The starting design is an antibody Fv set against a bacterial ArsR family transcriptional regulator.

Target sequence: MPDSTDITAQSLQLFLSFARDAPNWSGEPLVCGLGAEGRGNLTQLKRAGLLRTFDYDGDTFVQFTPAGIELAAQHGITLRDTR

Starting design: VH: QVQLQQSGPRLVRPSQTLSLTCAISGDSVTKKYERWNWIRQSPSRGLEWLGYTYYDSRWYNDYAVSVKSRITVNPDTSRNQFTLQLNSVTPEDTALYYCARSLLELKIQYWGQGTLVTVSS VL: QSALTQPASVSGSPGQSITISCTGTSSNIGASNYVSWYQQHPDKAPKVLLYYVSKRPSGVSSRFSGSKSGNTASLTISGLQAEDQADYHCSSVARDSGFVFGGGTKLTVL

Modelled complex:
């Protein structure tokens, strides 16, 4: 599993924004409103193995991997296991 | 097309258990990314989410804090339905009860017809 | 006692625009963009108009639009029509609580 030190600060901020949304929820945050930089950050997070995306009913959602759950915990965020 | 059909008693005595059933057609209660909710409505409180169940490799539940100690929402895959049990009811539980399917917590798109439940002696 | 605050009623004339506010806290509306709006006609179940602040499901008129600033979300109905007369409910998502709703707003079309 990739280490959190393999991602930029901007990608980490995007990850944490999803992770902060998820504990209020089902754990599958919506991907919305990303520009070119945000899409690149999302791609980096996917390549680092911290999250996956899926499409459903015309929307795109985030699903956290075990590595992503661990990274969120390192930042004080407890994510649900929704697998 | 997805439809939700509710059933259950309309009068419940205080201290008893309110039990309602929501039968699903057009899709499965195990449909991925779909949550099976109970929501109630009264003139004084408006809409109030009570809880849901959903399947993702196993069954999960979440309940509103206000009712968490008294509520159970159960799926029944063999009948393709889900139920509400609300224990120890009082007149304050009098409301129009809806079952509903939501896409995660994003939107609540499919609603049952509603069941007006009165709690009184 | 609603988690979100809406005006009890608003009114407008056909062709006008109206806006309904929905104010919550930093723990719900302020925490995320999981904000939705529901239209409810008498004796009918609510119908989703908007989700994720401003996204419209298929089949919902573009006359309905939404926005959010801080802890307040807004629904705007432009080109008001008689059939828009209904109750309108805002919803958000709260930490540890799932869906939370406003008290509802009755829209009267004069």
């Amino acid at each position: 599993m990739p280490d959190s030190t393999d991602i930029t600060a901007q990608s980490l901020q995007l990850f944490l924004s999803f992770a902060r949304d998820a504990p209020n929820w089902s754990g599958e945050p919506l991907v919305c409103g990303l520009g070119a930089e945000g899409r690149g950050n999302l791609t980096q997070l996917k390549r680092a193995g911290l999250l996956r995306t899926f499409d459903y009913d015309g929307d795109t959602f985030v699903q956290f991997t075990p590595a992503g759950i661990e990274l969120a915990a390192q930042h004080g965020i407890t994510l649900r296991d929704t697998r | 097309q997805v439809q939700l059909q509710q059933s259950g008693p309309r009068l419940v005595r205080p201290s008893q258990t309110l039990s309602l059933t929501c039968a699903i057609s057009g899709d499965s209660v195990t449909k991925k990314y779909e949550r099976w909710n109970w929501i109630r409505q009264s003139p004084s409180r408006g809409l109030e989410w009570l809880g849901y169940t959903y399947y993702d490799s196993r069954w999960y539940n979440d309940y509103a804090v206000s009712v968490k100690s008294r509520i159970t929402v159960n799926p029944d895959t063999s009948r393709n339905q889900f139920t509400l049990q609300l224990n120890s009811v009082t007149p304050e539980d009098t409301a129009l009860y809806y079952c509903a399917r939501s896409l995660l917590e994003l939107k609540i798109q499919y609603w049952g017809q509603g069941t007006l439940v009165t709690v009184s002696s | 006692q609603s988690a979100l605050t809406q005006p009890a009623s608003v009114s407008g004339s056909p062709g006008q625009s109206i806006t309904i506010s929905c104010t919550g806290t930093s723990s719900n509306i302020g925490a995320s963009n999981y904000v939705s709006w529901y239209q409810q006609h008498p004796d009918k179940a609510p119908k989703v108009l908007l989700y994720y602040v401003s996204k419209r499901p298929s089949g919902v008129s573009s006359r309905f639009s939404g926005s959010k600033s801080g802890n307040t979300a807004s629904l705007t109905i432009s080109g008001l029509q008689a059939e828009d007369q209904a109750d309108y409910h805002c919803s958000s998502v709260a930490r540890d609580s799932g869906f939370v709703f406003g008290g509802g707003t009755k829209l009267t079309v004069l």

All structures and binding outcomes here are computed predictions, and none comes from an experiment. Numbering runs sequentially along each chain. Binder residues are marked VH or VL, and unmarked residues belong to the target.

CDR-H3 lies across a hydrophobic patch, where VH L103, VH L104 and VH L106 all meet the target's F61. Nearby, VH Y33 rests against F54 and Y56, while the light chain covers D21, N24, W25 and L30. Salt bridges link VH R35 to E28, VH D62 to R80, VH K107 to D57 and VL K55 to D59.

## Variant 1: Two positive charges

Problem: What happens when VH K31G/VL R95N removes two basic side chains?

Solution: The variant is predicted to bind worse than the starting design. VH K31 grazed Y56 and VL R95 lay against N24, but neither replacement keeps a lasting contact. The binder shifts and its salt bridges rearrange, with neither substitution tested alone.

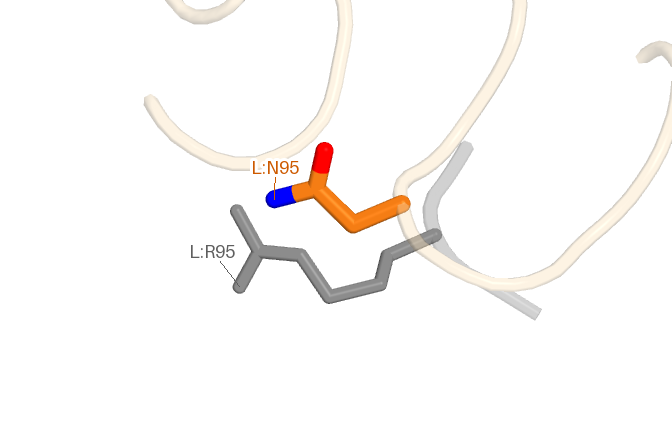
VL R95N, with the old side chain gray and the new one orange; target residues, blue in close-ups, are too distant to appear here. These views use one predicted model apiece and draw its polar contacts as dashes; a bond that most other predictions lack is treated as absent in the text.

## Variant 2: Light-chain loops

Problem: How does the starting design respond to VL S32R/F99Y?

Solution: It is expected to be a stronger binder, and becomes the best design so far. In CDR-L1, serine only brushed D21, whereas the longer arginine skims the stretch from R20 to N24. VL position 99 makes no stable contact with either ring. The arginine's reach may help, though the two substitutions are not separated.

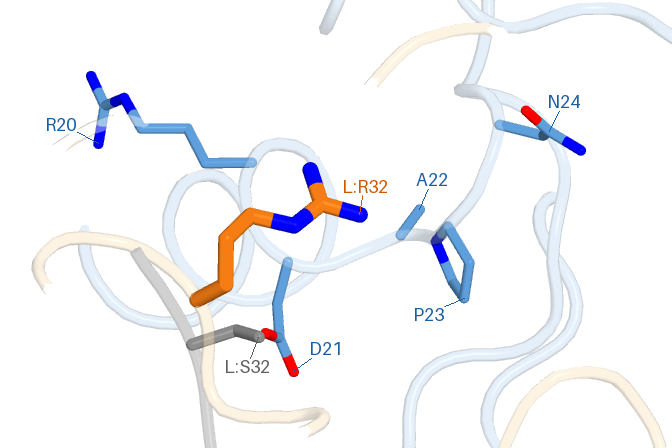
VL S32R with target R20, D21, A22, P23 and N24.

## Variant 3: Glycine in CDR-H3

Problem: With VL S32R/F99Y carried forward, what does VH L106G do?

Solution: Predicted binding is far worse. The leucine rested on F61, and glycine has no side chain to take its place. Leaving part of that aromatic ring uncovered probably explains the cost.

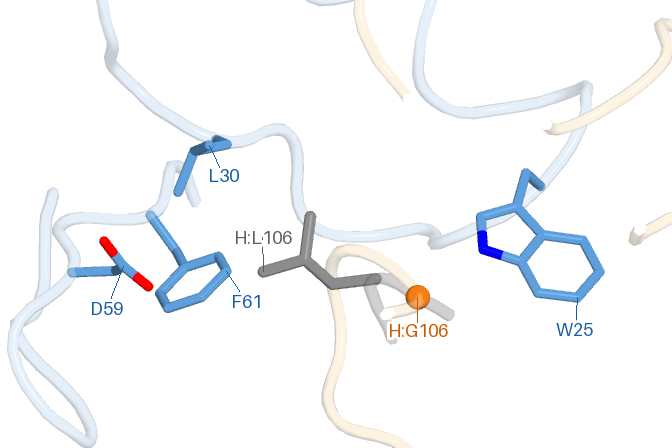
VH L106G with target W25, L30, D59 and F61.

## Variant 4: Three loops at once

Problem: What comes of combining VH D56Q with VL Y34W/D96R?

Solution: A weaker binder is expected. VH Q56 removes a negative charge near E28 and hydrogen-bonds to R80 and the S26 backbone. However, VL W34 moves to N24 and W25, giving up the tyrosine's contacts with D21, P23 and the L30 backbone. VL R96 loses the aspartate's light touch on N24 and W25, and the pose changes. The losses seem to outweigh the gains.

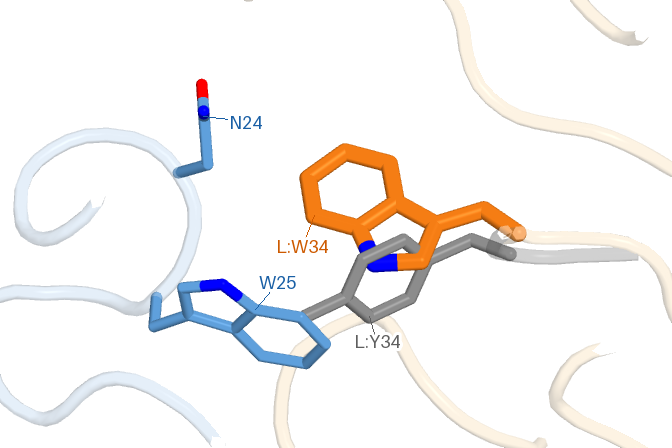
VL Y34W with target N24 and W25.

## Variant 5: A charge reversal

Problem: How does VH E105R fare in the middle of CDR-H3?

Solution: It is predicted to bind much worse. Arginine keeps a hydrogen bond to N24 but loses the glutamate's packing against P23 and N24. The binder moves, breaking its salt bridges to E28 and R80, which suggests a poor fit for a long, positive side chain.

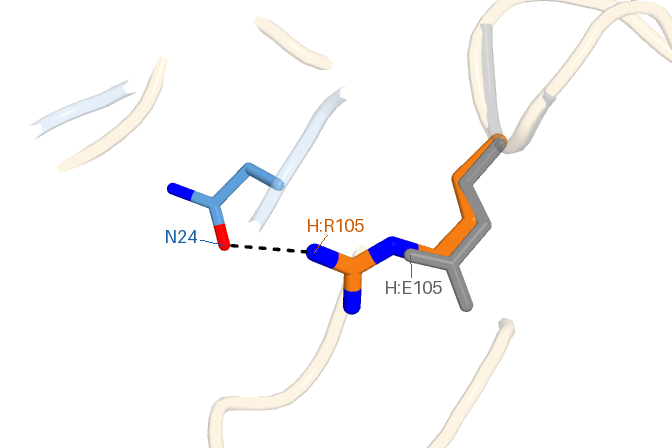
VH E105R with target N24.

## Variant 6: Leucine to glutamine

Problem: What is the effect of the polar substitution VH L104Q?

Solution: This variant is expected to be a far weaker binder. Leucine lay against E28 and F61, while glutamine meets W25 in an altered pose. An amide is probably a poor substitute for hydrocarbon beside F61.

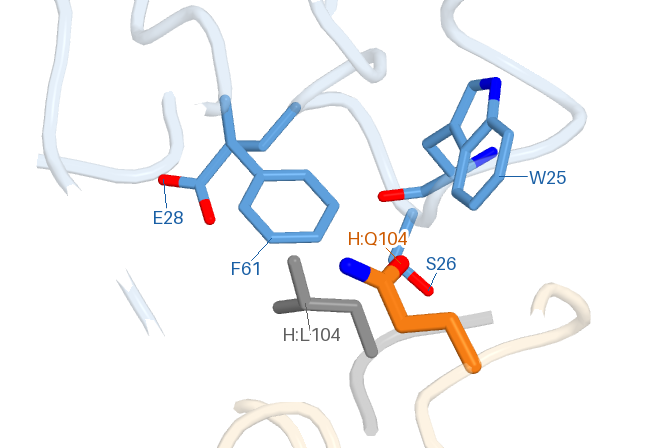
VH L104Q with target W25, S26, E28 and F61.

## Variant 7: Leucine to arginine

Problem: One residue earlier, what does VH L103R do?

Solution: Binding is predicted to be much worse. Arginine retains the leucine's contacts with Y56 and F61 but loses D57, despite their opposite charges, and the binder repositions. This largely aromatic surface appears to prefer a compact, nonpolar partner.

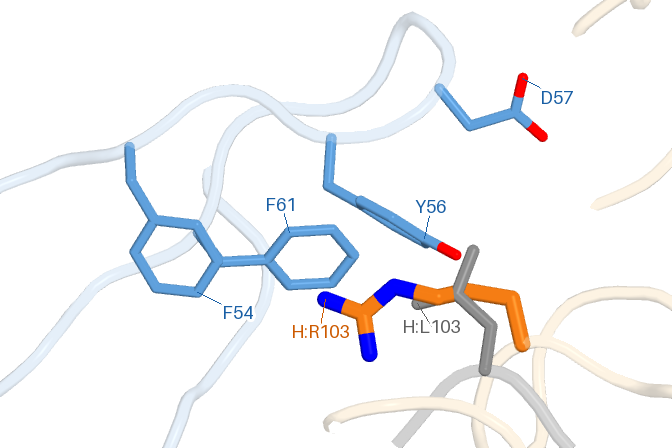
VH L103R with target F54, Y56, D57 and F61.

## Variant 8: The base of CDR-H3

Problem: Does VH Q109H make a difference?

Solution: Yes, it is predicted to bind worse. Both side chains only graze D57, so the local contacts offer no explanation. Farther away, VH E105 trades N24 for W25 and S26.

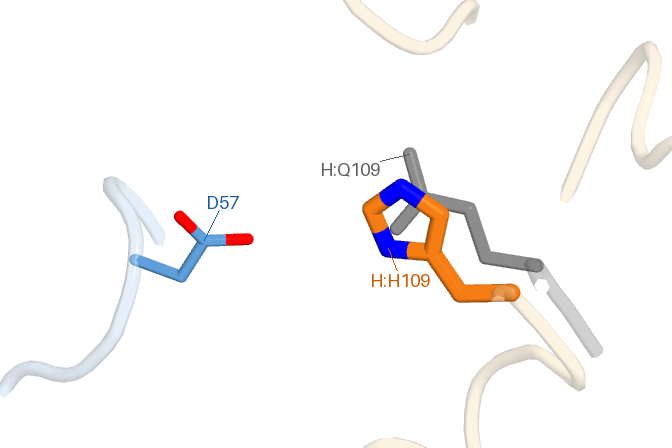
VH Q109H with target D57.

## Variant 9: A proline in CDR-L2

Problem: What follows from VL P57H?

Solution: The variant is predicted to bind better and becomes the best design so far. Neither proline nor histidine has a persistent target contact. Elsewhere, VL N33 and VL Y34 gain hydrogen bonds to D21, so the benefit may be indirect.

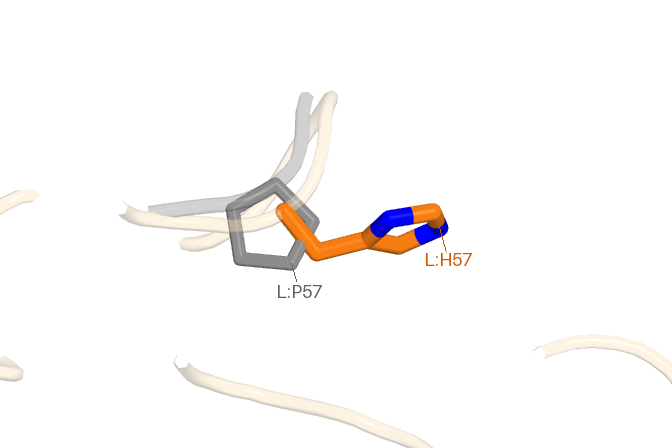
VL P57H, with no target residue near enough to show.

## Variant 10: Lysine to glutamate

Problem: With VL P57H now included, how does VH K31E in CDR-H1 perform?

Solution: It is expected to be a weaker binder. Glutamate packs against and hydrogen-bonds to Y56, which lysine only brushed, but VH K107 loses its salt bridge to D57. A local gain can apparently cost more elsewhere.

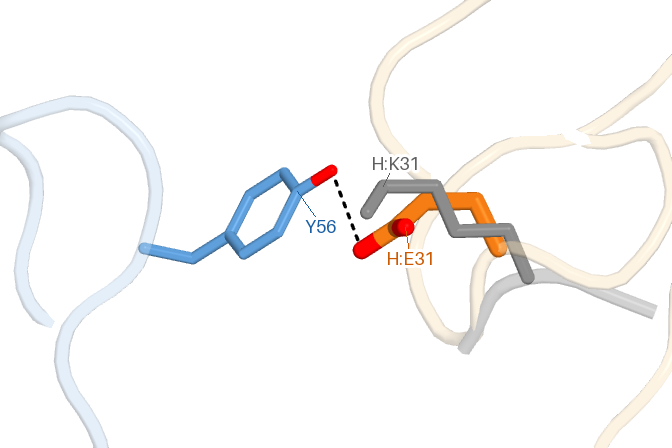
VH K31E with target Y56.

## Variant 11: Glycine in a new background

Problem: What does VH L106G do in the presence of VL H57?

Solution: Again, the design is predicted to bind far worse. The leucine's contact with F61 disappears with nothing gained, and light-chain hydrogen bonds to D21, A22 and L30 go too.

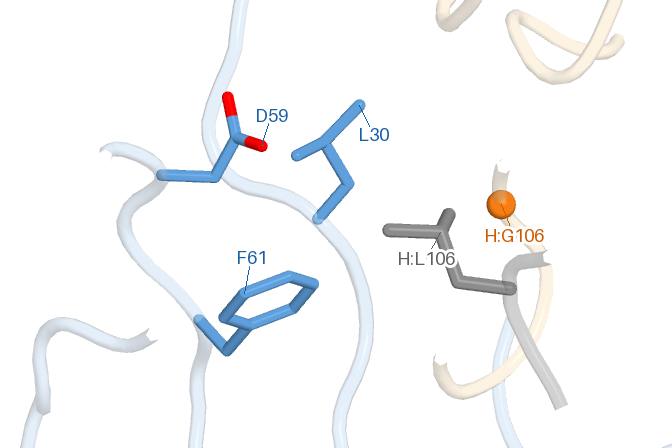
VH L106G with target L30, D59 and F61.

## Variant 12: Three heavy-chain substitutions

Problem: What happens with VH R35Y/E105S/L106G?

Solution: The combination is expected to be a stronger binder, and is carried forward as the best design so far. VH Y35 gives up the arginine's salt bridge to E28 and settles against W25. VH S105 meets F61, where glutamate met P23, while VH G106 leaves F61 and just grazes W25. That tryptophan also gains packing from VH Y52 and hydrogen bonds from VH Y54 and the VH L104 backbone.

Glycine may be acceptable here because serine takes over at F61 and W25 is better enclosed. No single substitution can take the credit.

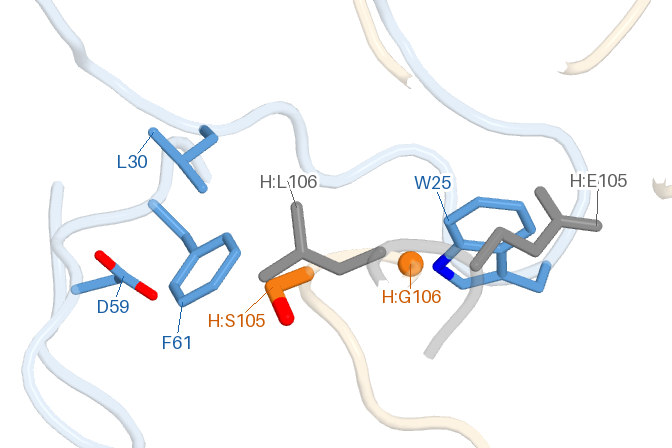
VH E105S/L106G with target W25, L30, D59 and F61.

## Variant 13: Two tyrosines

Problem: How does this new design respond to VL Y34W/Y52L?

Solution: A much weaker binder is predicted. Both tyrosines hydrogen-bonded to the L30 backbone, and VL Y52 also to D21. Tryptophan and leucine touch L30 but make none of these bonds, and both lose packing against D21. Hydrophobic bulk alone seems insufficient here.

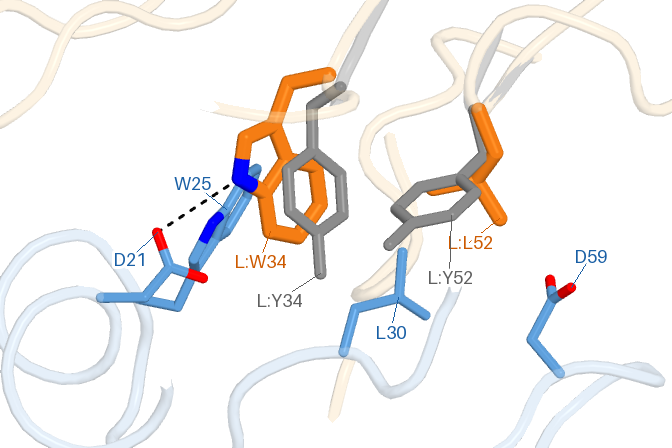
VL Y34W/Y52L with target D21, W25, L30 and D59.

## Variant 14: Histidine and leucine

Problem: What if the CDR-H3 leucine returns as part of VH Y60H/G106L?

Solution: The variant is predicted to bind far worse. In CDR-H2, histidine engages T82 and R83, where tyrosine only brushed R80. VH L106 regains F61, but the pose moves and VH Y35 and VH Y54 let go of W25. Leucine may no longer suit the remodelled loop, although the histidine could also be responsible.

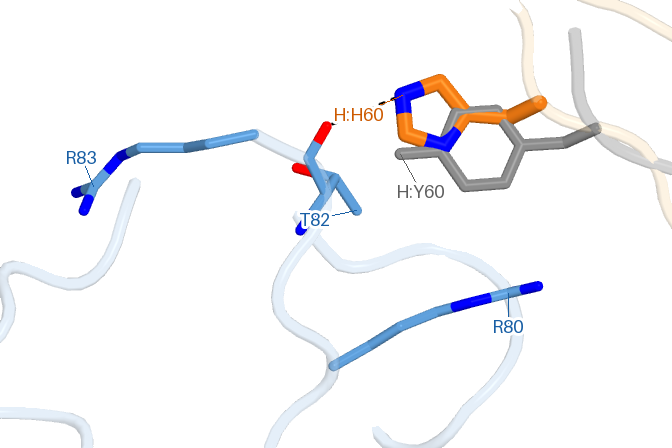
VH Y60H with target R80, T82 and R83.

## Variant 15: A ring and an acid

Problem: What does VH Y35F/VL D96E do?

Solution: Predicted binding is about the same, so the best design so far stays. Phenylalanine rests on W25 as tyrosine did, suggesting that the ring matters more than the hydroxyl. Either acid at VL position 96 only skims N24.

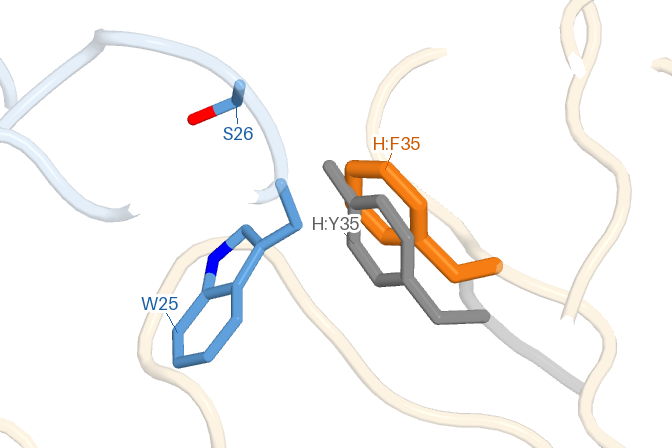
VH Y35F with target W25 and S26.

## Variant 16: Moving the bulk

Problem: What results when VH L104G/S105W moves bulk along CDR-H3?

Solution: The result is expected to be a far weaker binder. Glycine loses the leucine's packing against F54, Y56 and F61, along with its backbone hydrogen bond to W25. Tryptophan reaches only F61, as serine already did, and apparently cannot compensate.

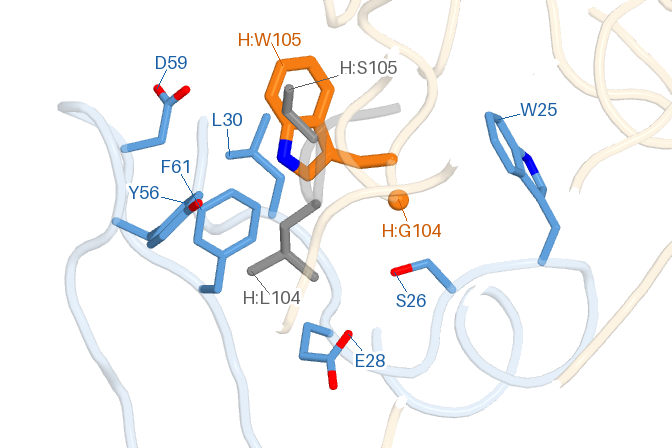
VH L104G/S105W with target W25, S26, E28, L30, Y56, D59 and F61.

## Variant 17: Serine to arginine

Problem: How does VH S105R compare with the best design so far?

Solution: It is predicted to bind much worse. Arginine abandons F61 for N24, the binder shifts, and three heavy-chain tyrosines lose their hold on W25. As in variant 5, arginine seems hard to accommodate here.

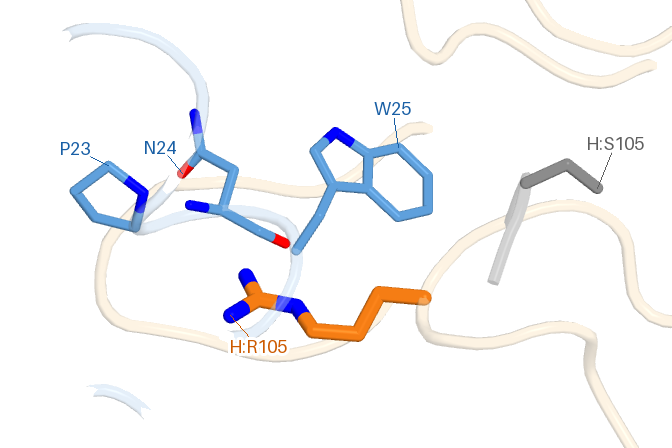
VH S105R with target P23, N24 and W25.

## Variant 18: Three aromatic replacements

Problem: What comes of VH Y60F together with VL R32Y/Y34H?

Solution: Worse binding is predicted. By now VL R32 packs against D21 and hydrogen-bonds to N24 and the A22 backbone, whereas tyrosine merely brushes them. VL H34 keeps P23 and W25 but loses D21 and the L30 backbone bond, and VH F60 drops a faint contact with R80. The missing hydrogen bonds are a plausible cause.

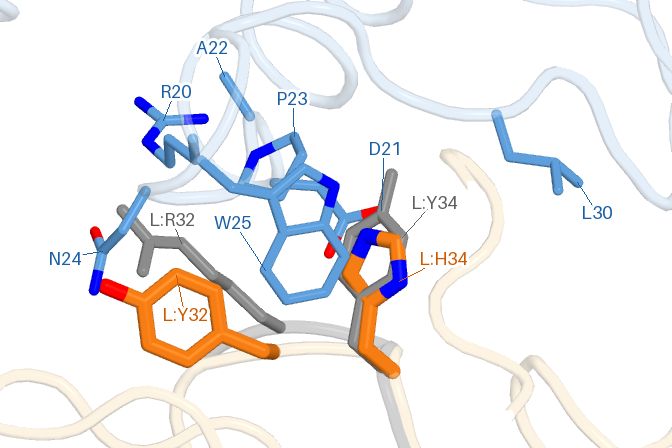
VL R32Y/Y34H with target R20, D21, A22, P23, N24, W25 and L30.

## What this target wants

The best design overall is variant 12, which carries VH R35Y/E105S/L106G and VL S32R/P57H/F99Y. It is predicted to bind far better than the starting design, and its interface is modelled with confidence.

Final design: VH: QVQLQQSGPRLVRPSQTLSLTCAISGDSVTKKYEYWNWIRQSPSRGLEWLGYTYYDSRWYNDYAVSVKSRITVNPDTSRNQFTLQLNSVTPEDTALYYCARSLLSGKIQYWGQGTLVTVSS VL: QSALTQPASVSGSPGQSITISCTGTSSNIGARNYVSWYQQHPDKAPKVLLYYVSKRHSGVSSRFSGSKSGNTASLTISGLQAEDQADYHCSSVARDSGYVFGGGTKLTVL

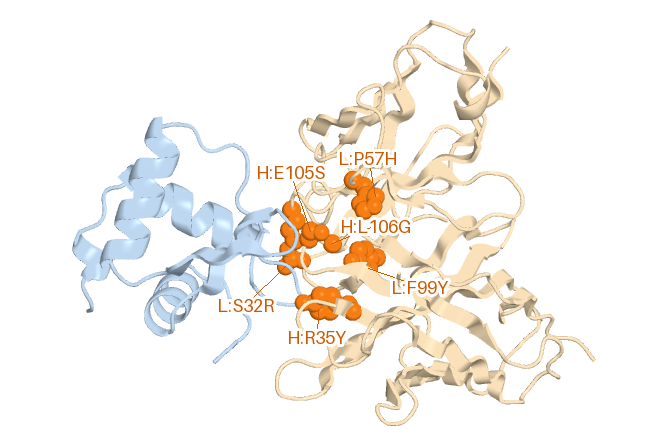
The final complex, with the target pale blue, the binder pale orange and side chains that differ from the start as orange spheres.

The predictions favor nonpolar cover for two aromatic sites on the target. F54, Y56 and F61 take a leucine at VH position 104, supported by VH Y33 and the small VH S105. W25 is surrounded by VH Y35, VH Y52, VL Y34, VL V93 and VL Y99, and phenylalanine appears to serve equally at VH position 35.

Around these sites, the models favor specific polar partners. VL Y34 and VL Y52 combine packing with hydrogen bonds to the L30 backbone, VL R32 reaches A22 and N24, and the CDR-L3 backbone also holds N24. VH K107 and VL K55 supply positive charges for D57 and D59.

The predictions argue against arginine at VH positions 103 or 105, replacing VH L104, and combinations that remove the hydrogen-bonding tyrosines VL Y34 and VL Y52. VH position 106 depends on its neighbors: glycine alone is strongly disfavored, yet it belongs to the best predicted design alongside VH Y35 and VH S105.